A minibinder and its variants against an actinomycete DUF222 protein

The starting design is an 88-residue, four-helix minibinder that sits across a loop and a mostly helical patch of its target, a DUF222 domain-containing protein from Actinomycetes. All structures and binding outcomes here are computed predictions, and none has been measured.

Target sequence: MTRTPLLVELDEATLAAQRQRAATWLATLASLQTGYRQLLGRTVPLVGDPQVRTWLTELHDAARRHEAAVDEIAAGLDVRPAAPHRLTALTGAVLGLGRELAGQVQGLLAGGSGAAWRDLRQLTLSNLDSMSAFAVAEQLGLALGRPRAVDVAFRVVSEKSAHQLLLREVFLEFAADAVLHRRDV

Starting binder sequence: MTRYEVYVNSVGKHLDYNVGFSDEQLEVAKKELNELFKENREGTVDEIKEAIKEILIDLVKRFVPGSEYEKKLKIILIAAFYALRALA

In silico complex, binder last:
Amino acid sequence: MTRTPLLVELDEATLAAQRQRAATWLATLASLQTGYRQLLGRTVPLVGDPQVRTWLTELHDAARRHEAAVDEIAAGLDVRPAAPHRLTALTGAVLGLGRELAGQVQGLLAGGSGAAWRDLRQLTLSNLDSMSAFAVAEQLGLALGRPRAVDVAFRVVSEKSAHQLLLREVFLEFAADAVLHRRDV
Amino acid sequence: MTRYEVYVNSVGKHLDYNVGFSDEQLEVAKKELNELFKENREGTVDEIKEAIKEILIDLVKRFVPGSEYEKKLKIILIAAFYALRALA
């Protein structure tokens, strides 16, 4: 049986490969976060309720900060994105569009009413995907010993956890209106 | 800062935010965890995991009210063990 110590010093070739893999993950994270921000941007104008519109506008503003936070994490990890900027932006748009299309089909099949109300379900899923990707980025910061990346990722996950609760409560608060009364948010 | 020092600080954040340790209790916890890594440089994942478990059980017993003990111990063990794998 070979004993393998937990704390192993890695050579430069191994560290370079790890940085490249981290950069690939950050490209995925950027794509997921961009998709979430874009979905928020399309949802806010659909909301009629003034209080909900205010809350979703605040989430949209936070999503812009979280998108910028990906760059802070990359700098903290001392990595550059694996994909070219245009490929990263295209991937984010494709992922965001794919979620939007799936949400539209799912809403039609589920019988829910109101575009804004149906978007709340998709926002909950998209925020969770982004939050999970930031949580993985936190783990990458731990693996590479990069405290700034760990700190930024931790704060974003904490904020998104609060947003998750808000999205769920609004979705449920308006469910009877959407399903039984055919009214939107 | 070494990788294990970053890890110990991360566990400290969870002890602060999710368990509610005071600043003084956090310093005790960080000191004990850092000493664990200093004393066990050649430890395997399983050896270090077991040693961290024993430290966290002792800290929760000393600092957390008995009515909250099981819930808060579970929370910190999950966080500490997920983060530990990142050092491997």

Near the target's amino terminus, Leu6 and Leu7 rest against the binder's Tyr4, Phe37, Val45, Ile48, Leu84 and Leu87. The backbone of binder Glu42 and Gly43 hydrogen-bonds to this same loop, and binder Glu47 forms a salt bridge with target Arg3. The binder's first helix, which has an Arg3 of its own, runs along the target from Leu144 past Asp151 to Phe154, while its fourth helix meets target Leu142 and Ala143. Every swap is made in the binder, on the running best, which at first is the starting design.

In terms of predicted binding, Arg41Phe is a large step backward from the running best. Binder Arg41 lies in a loop and only grazes target Pro5 and Leu7, yet with phenylalanine there the binder cannot be placed reliably on the target. Such light contacts do not explain so large a loss.

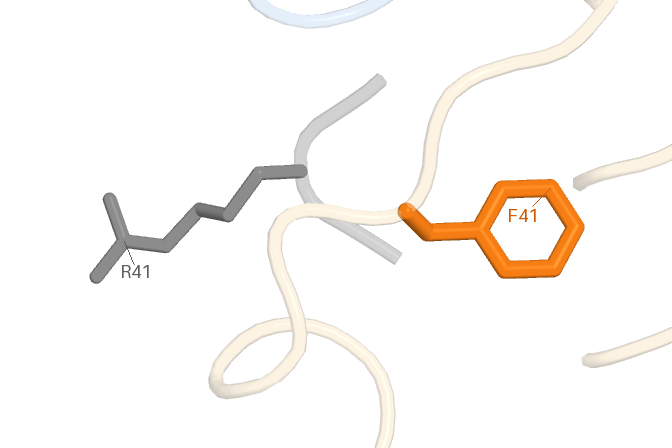
Arg41Phe laid onto the earlier design's pose, with the old side chain gray and the new one orange; target residues, blue in close-ups, are too distant to appear here. These views use one predicted model apiece and draw its polar contacts as dashes; the text goes by what most predictions agree on, which may be fewer bonds.

Arg3Ile against the running best gives a large predicted advantage to the running best. Binder Arg3 hydrogen-bonds to the backbone of target Val8 and lies against Leu144 and Gly145, linking both parts of the site. Isoleucine is shorter and its side chain donates no hydrogen bond, which may be why the variant has no dependable pose.

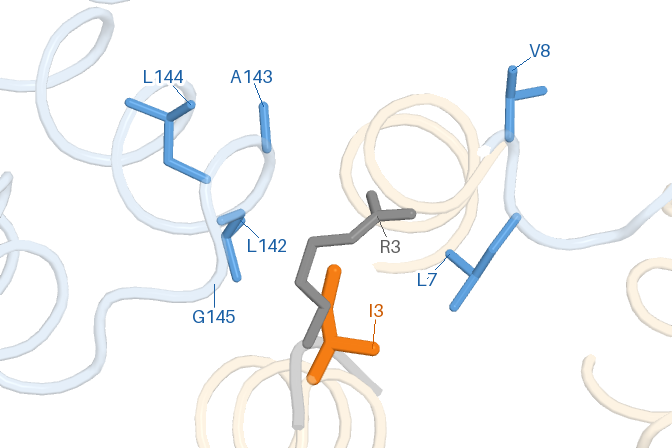
Arg3Ile with target Leu7, Val8 and Leu142 through Gly145.

If the binder is edited by Glu47Asp/Ala83Leu, it is expected to bind less strongly. The first swap shortens the third-helix acid that pairs with target Arg3. The second adds bulk where the fourth helix skims target Gln139 and Leu142. The binder's placement becomes uncertain, and either a strained salt bridge or crowding could be responsible.

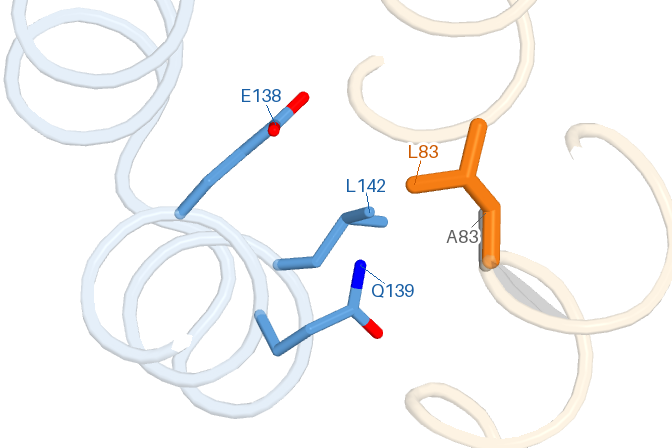
Ala83Leu with target Glu138, Gln139 and Leu142.

The binder with Asn9Arg is predicted to outbind the running best. Asn9, on the first helix, has no lasting contact with the target, whereas arginine forms a salt bridge with target Asp151. Its length and positive charge appear to suit a carboxylate that asparagine does not engage. This variant becomes the running best.

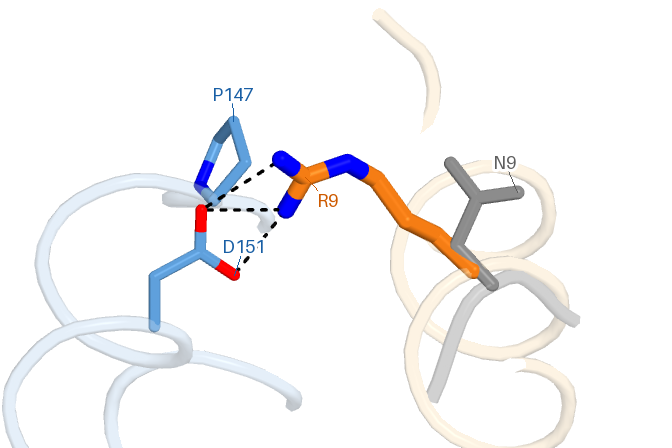
Asn9Arg with target Pro147 and Asp151.

For computed binding, Arg3Trp/Val6Asn is a long step back. In the running best, binder Arg3 now hydrogen-bonds to the backbone of target Ala143, and binder Val6 fits against target Gly145 and Pro147. The swaps put a rigid ring and a polar amide against this turn, and no clear pose survives. Their effects cannot be separated.

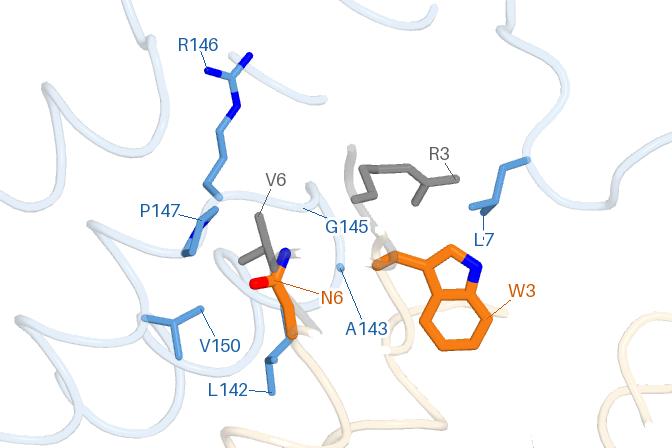
Arg3Trp/Val6Asn with target residues including Leu7, Ala143, Gly145 and Pro147.

Between Arg41Ala/Leu87Met and the running best, the predicted advantage goes to the running best. Alanine at binder position 41 brushes target Leu7 much as arginine does. On the fourth helix, Leu87 covers both target Leu6 and Leu7, but methionine keeps only Leu6. Binder Arg3 also loses target Gly145, and binder Ala86 trades target Ala143 for Gln139. A branched leucine may fill this space better, though neither swap is tested alone.

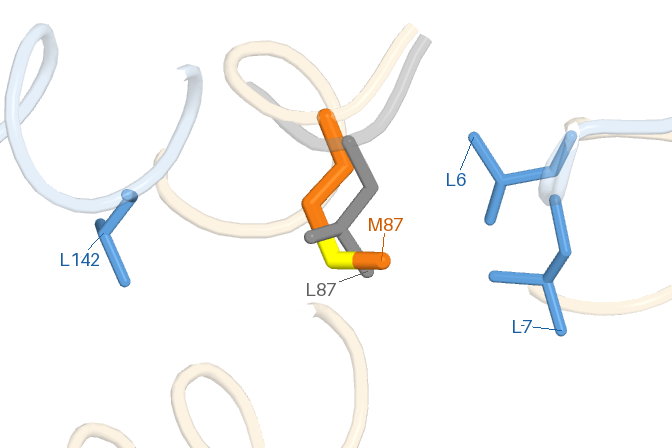
Leu87Met with target Leu6, Leu7 and Leu142.

Edited by Glu47Asp/Ala86Leu, the binder is expected to hold the target far less strongly. The acid that pairs with target Arg3 is again shortened, and the small fourth-helix alanine lying against target Leu142 and Ala143 is enlarged. No reliable complex emerges, and this pair alone cannot show which change matters more.

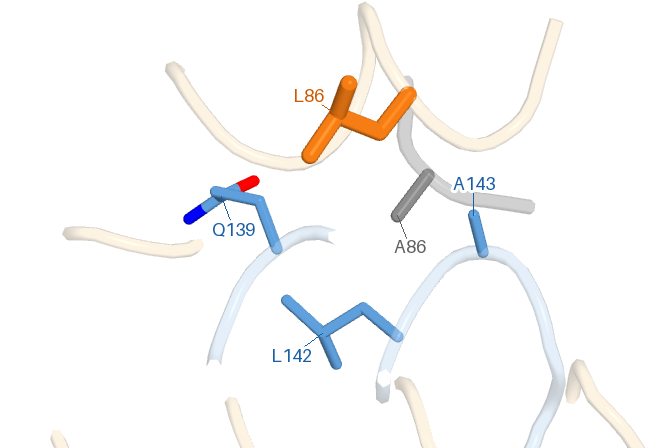
Ala86Leu with target Gln139, Leu142 and Ala143.

The binder with Ala88Leu underperforms the running best in predicted binding. The terminal alanine lightly touches target Leu6, while leucine finds no steady partner. Binder Thr2 and Arg3 pick up contacts with target Glu9, but binder Gly43 loses its backbone hydrogen bond to target Leu6, Val45 leaves that leucine, and Thr44 leaves target Arg3. The exchange suggests that the original hold on the target's loop is worth more than the new contacts.

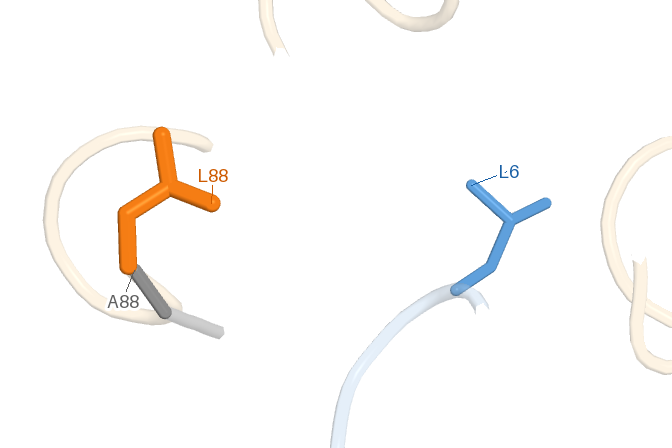
Ala88Leu with target Leu6.

In terms of modelled binding, Tyr4Glu/Ala83Ser is an improvement over the running best. Glutamate on the first helix lies against target Leu7 as tyrosine does, so that contact needs no aromatic ring. Serine turns a glancing approach to target Gln139 into a hydrogen bond, offering the amide a hydroxyl with little added bulk. That bond is a plausible source of the gain, although the swaps come together. Both are carried forward.

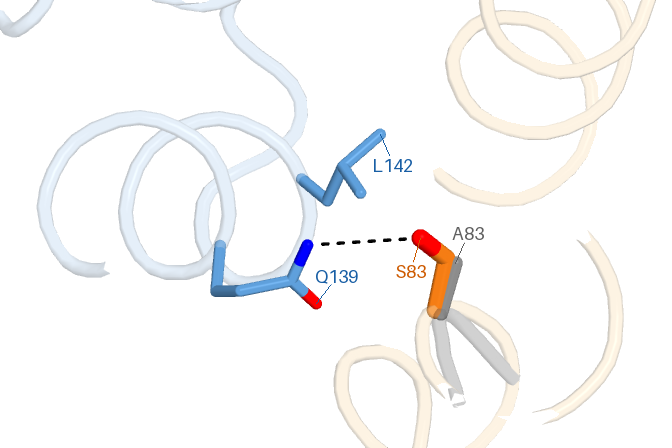
Ala83Ser with target Gln139 and Leu142.

Comparing Ile48Arg/Tyr82Ser with the running best, predicted binding favors the running best by a wide margin. Ile48, on the third helix, belongs to the nonpolar cluster around target Leu6, and Tyr82, on the fourth, now rests against target Gln139. The variant has no settled pose. A charge in the cluster is probably costly, and removing the ring may add to the loss.

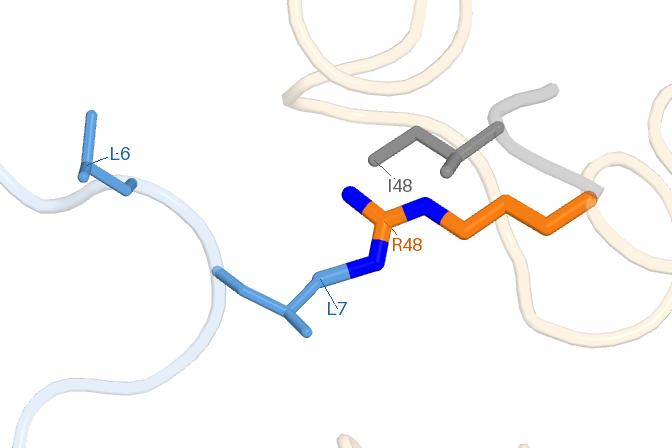
Ile48Arg with target Leu6 and Leu7.

If the binder takes Lys13His/Ala86Arg, it is predicted to bind much less strongly. On the first helix, histidine stays against target Phe154 but replaces lysine's salt bridge to Asp151 with a hydrogen bond. Arginine keeps the contacts with target Leu142 and Ala143 and hydrogen-bonds to Gln139, which loses its bond to binder Ser83. These exchanges hardly account for the size of the drop, though a long, charged side chain may fit poorly in alanine's place.

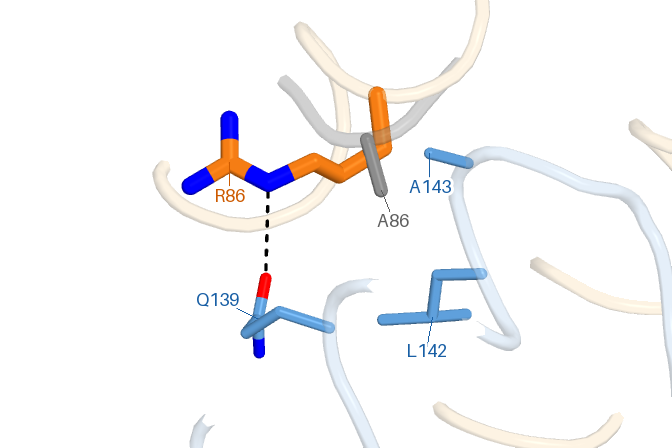
Ala86Arg with target Gln139, Leu142 and Ala143.

The binder with Ala86Leu alone falls far short of the running best in computed binding. Alanine's methyl group sits directly against target Leu142 and Ala143, and with leucine the binder has no trustworthy placement. This swap needs no help from Glu47Asp to do harm. Since variants with either leucine or arginine here fare badly, size is the likely problem.

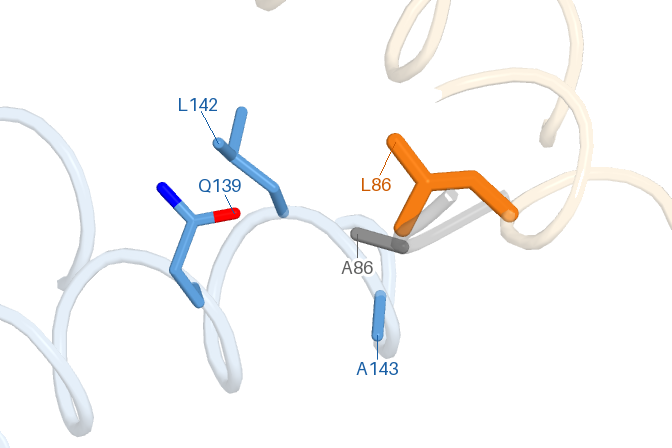
Ala86Leu beside target Gln139, Leu142 and Ala143.

In predicted binding, Glu47Gln/Leu84Tyr is a major step backward. Glutamine keeps the length of binder Glu47 but lacks the charge that pairs with target Arg3. Tyrosine brings a larger, partly polar ring to the fourth helix where leucine meets target Leu6. Either change could explain why the complex is no longer well defined.

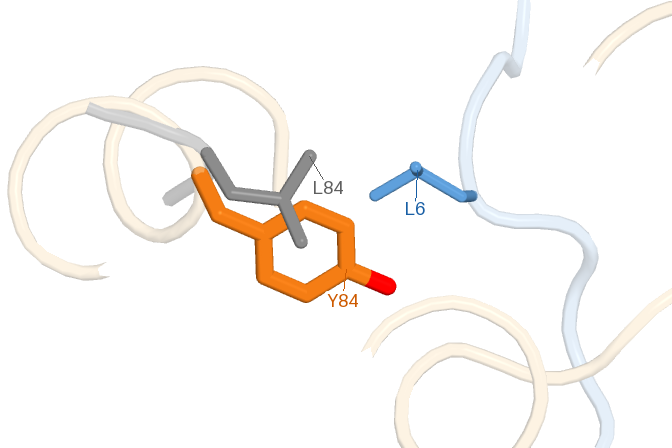
Leu84Tyr with target Leu6.

Val6Ala/Glu47Arg against the running best leaves a large computed advantage with the running best. Alanine offers less surface than valine to target Gly145 and Pro147, and arginine at binder position 47 sets a positive charge where target Arg3 had an acidic partner. No convincing pose results. Repulsion and lost packing are both reasonable explanations.

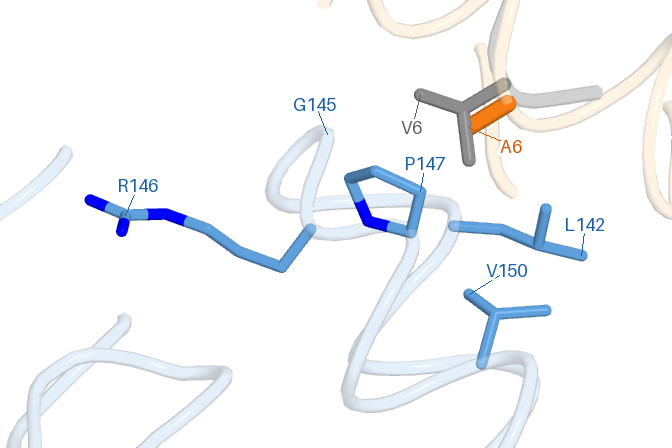
Val6Ala with target Leu142, Gly145, Arg146, Pro147 and Val150.

If the binder is edited by Lys13Gln/Val45Tyr, it is expected to bind more strongly. Glutamine hydrogen-bonds to target Asp151 and stays against Phe154. Lysine's salt bridge is gone, perhaps affordably because binder Arg9 pairs with the same aspartate. On the third helix, tyrosine takes over valine's contact with target Leu6 and has a broader face to offer it. Neither swap can be credited alone, and both pass into the running best.

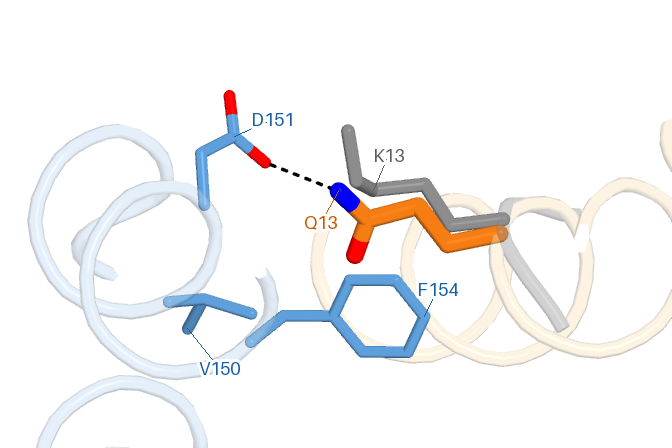
Lys13Gln with target Val150, Asp151 and Phe154.

The binder with Gln13Trp/Thr44Trp is predicted to underperform the running best severely. Tryptophan replaces both the glutamine that bonds to target Asp151 and the compact loop threonine that lies against target Arg3. The binder's position becomes uncertain, possibly because one or both sites cannot accommodate so large a ring.

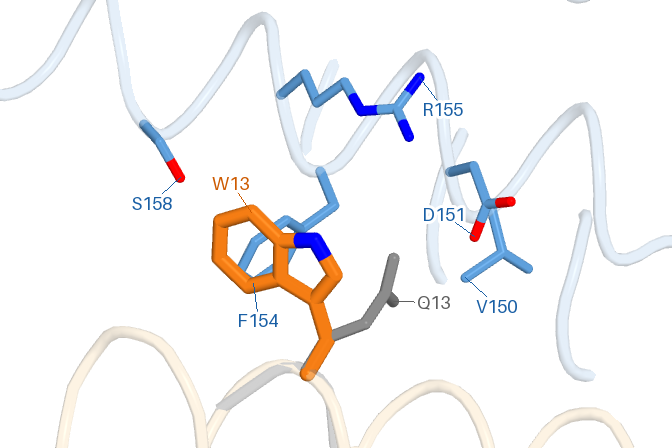
Gln13Trp laid onto the earlier design's pose, with target Val150, Asp151, Phe154, Arg155 and Ser158.

In terms of predicted binding, Phe37Thr is neither a clear gain nor a clear loss. In the running best this second-helix phenylalanine only skims target Leu6 and Leu7, and threonine still brushes Leu7. Binder Ile48 gains contact with target Leu7, while binder Ser83 loses its bond to target Gln139. These changes may offset each other, and the running best keeps Phe37.

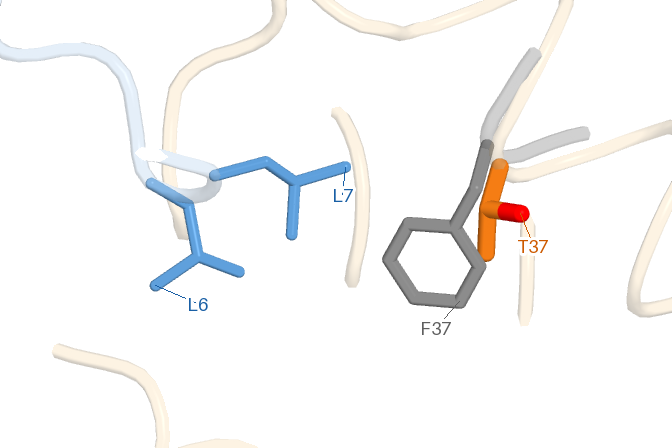
Phe37Thr with target Leu6 and Leu7.

Between Met1Arg/His14Asn and the running best, modelled binding favors the running best. Binder Met1 rests on target Pro147, whereas arginine makes no lasting contact. On the first helix, His14 lies against target Phe154, which the smaller asparagine scarcely reaches. Each swap gives up packing against a target ring, and either may contribute to the loss.

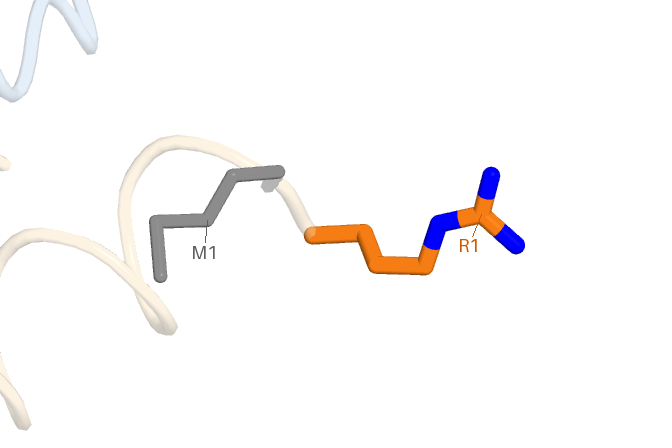
Met1Arg, with the old binder laid onto the new pose and no target residue near enough to be drawn.

The best design overall is the starting binder with Tyr4Glu/Asn9Arg/Lys13Gln/Val45Tyr/Ala83Ser. Its predicted binding is far better than that of the start, and its interface is modelled with confidence.

Final binder sequence: MTREEVYVRSVGQHLDYNVGFSDEQLEVAKKELNELFKENREGTYDEIKEAIKEILIDLVKRFVPGSEYEKKLKIILIAAFYSLRALA

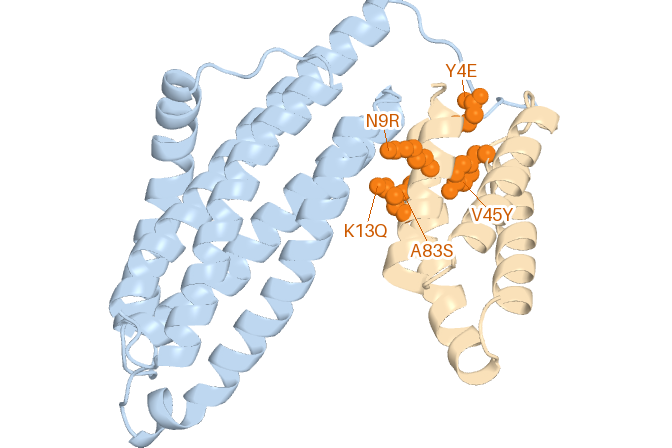
The whole final complex, with the target pale blue, the binder pale orange and the side chains that differ from the start as orange spheres.

At the target's amino-terminal loop, the predictions favor a largely nonpolar cradle for Leu6 and Leu7, built from binder Tyr45, Ile48, Leu84 and Leu87. Beside it they favor the backbone hydrogen bond from binder Gly43 and a glutamate at binder position 47 facing target Arg3. Every variant that replaces this glutamate fares worse, although each carries a second swap. Aromatic rings at binder positions 4 and 37 appear dispensable.

Along the helical patch, the predictions favor arginine at binder position 3 to reach the target's backbone, valine at 6 against target Gly145 and Pro147, and arginine at 9 to pair with target Asp151, the one gain traced to a single swap. The preferred design also has Gln13 bonding to that aspartate, His14 and Tyr17 against target Phe154, and Tyr82 and a small, polar Ser83 at target Gln139.

The clearest things to avoid in the binder are enlarging Ala86, trading Arg3 for a hydrophobic side chain, and placing phenylalanine at 41 or leucine at 88. On the weaker evidence of paired swaps, the predictions also disfavor a charge in the cradle around target Leu6 and tryptophan at binder positions 13 and 44.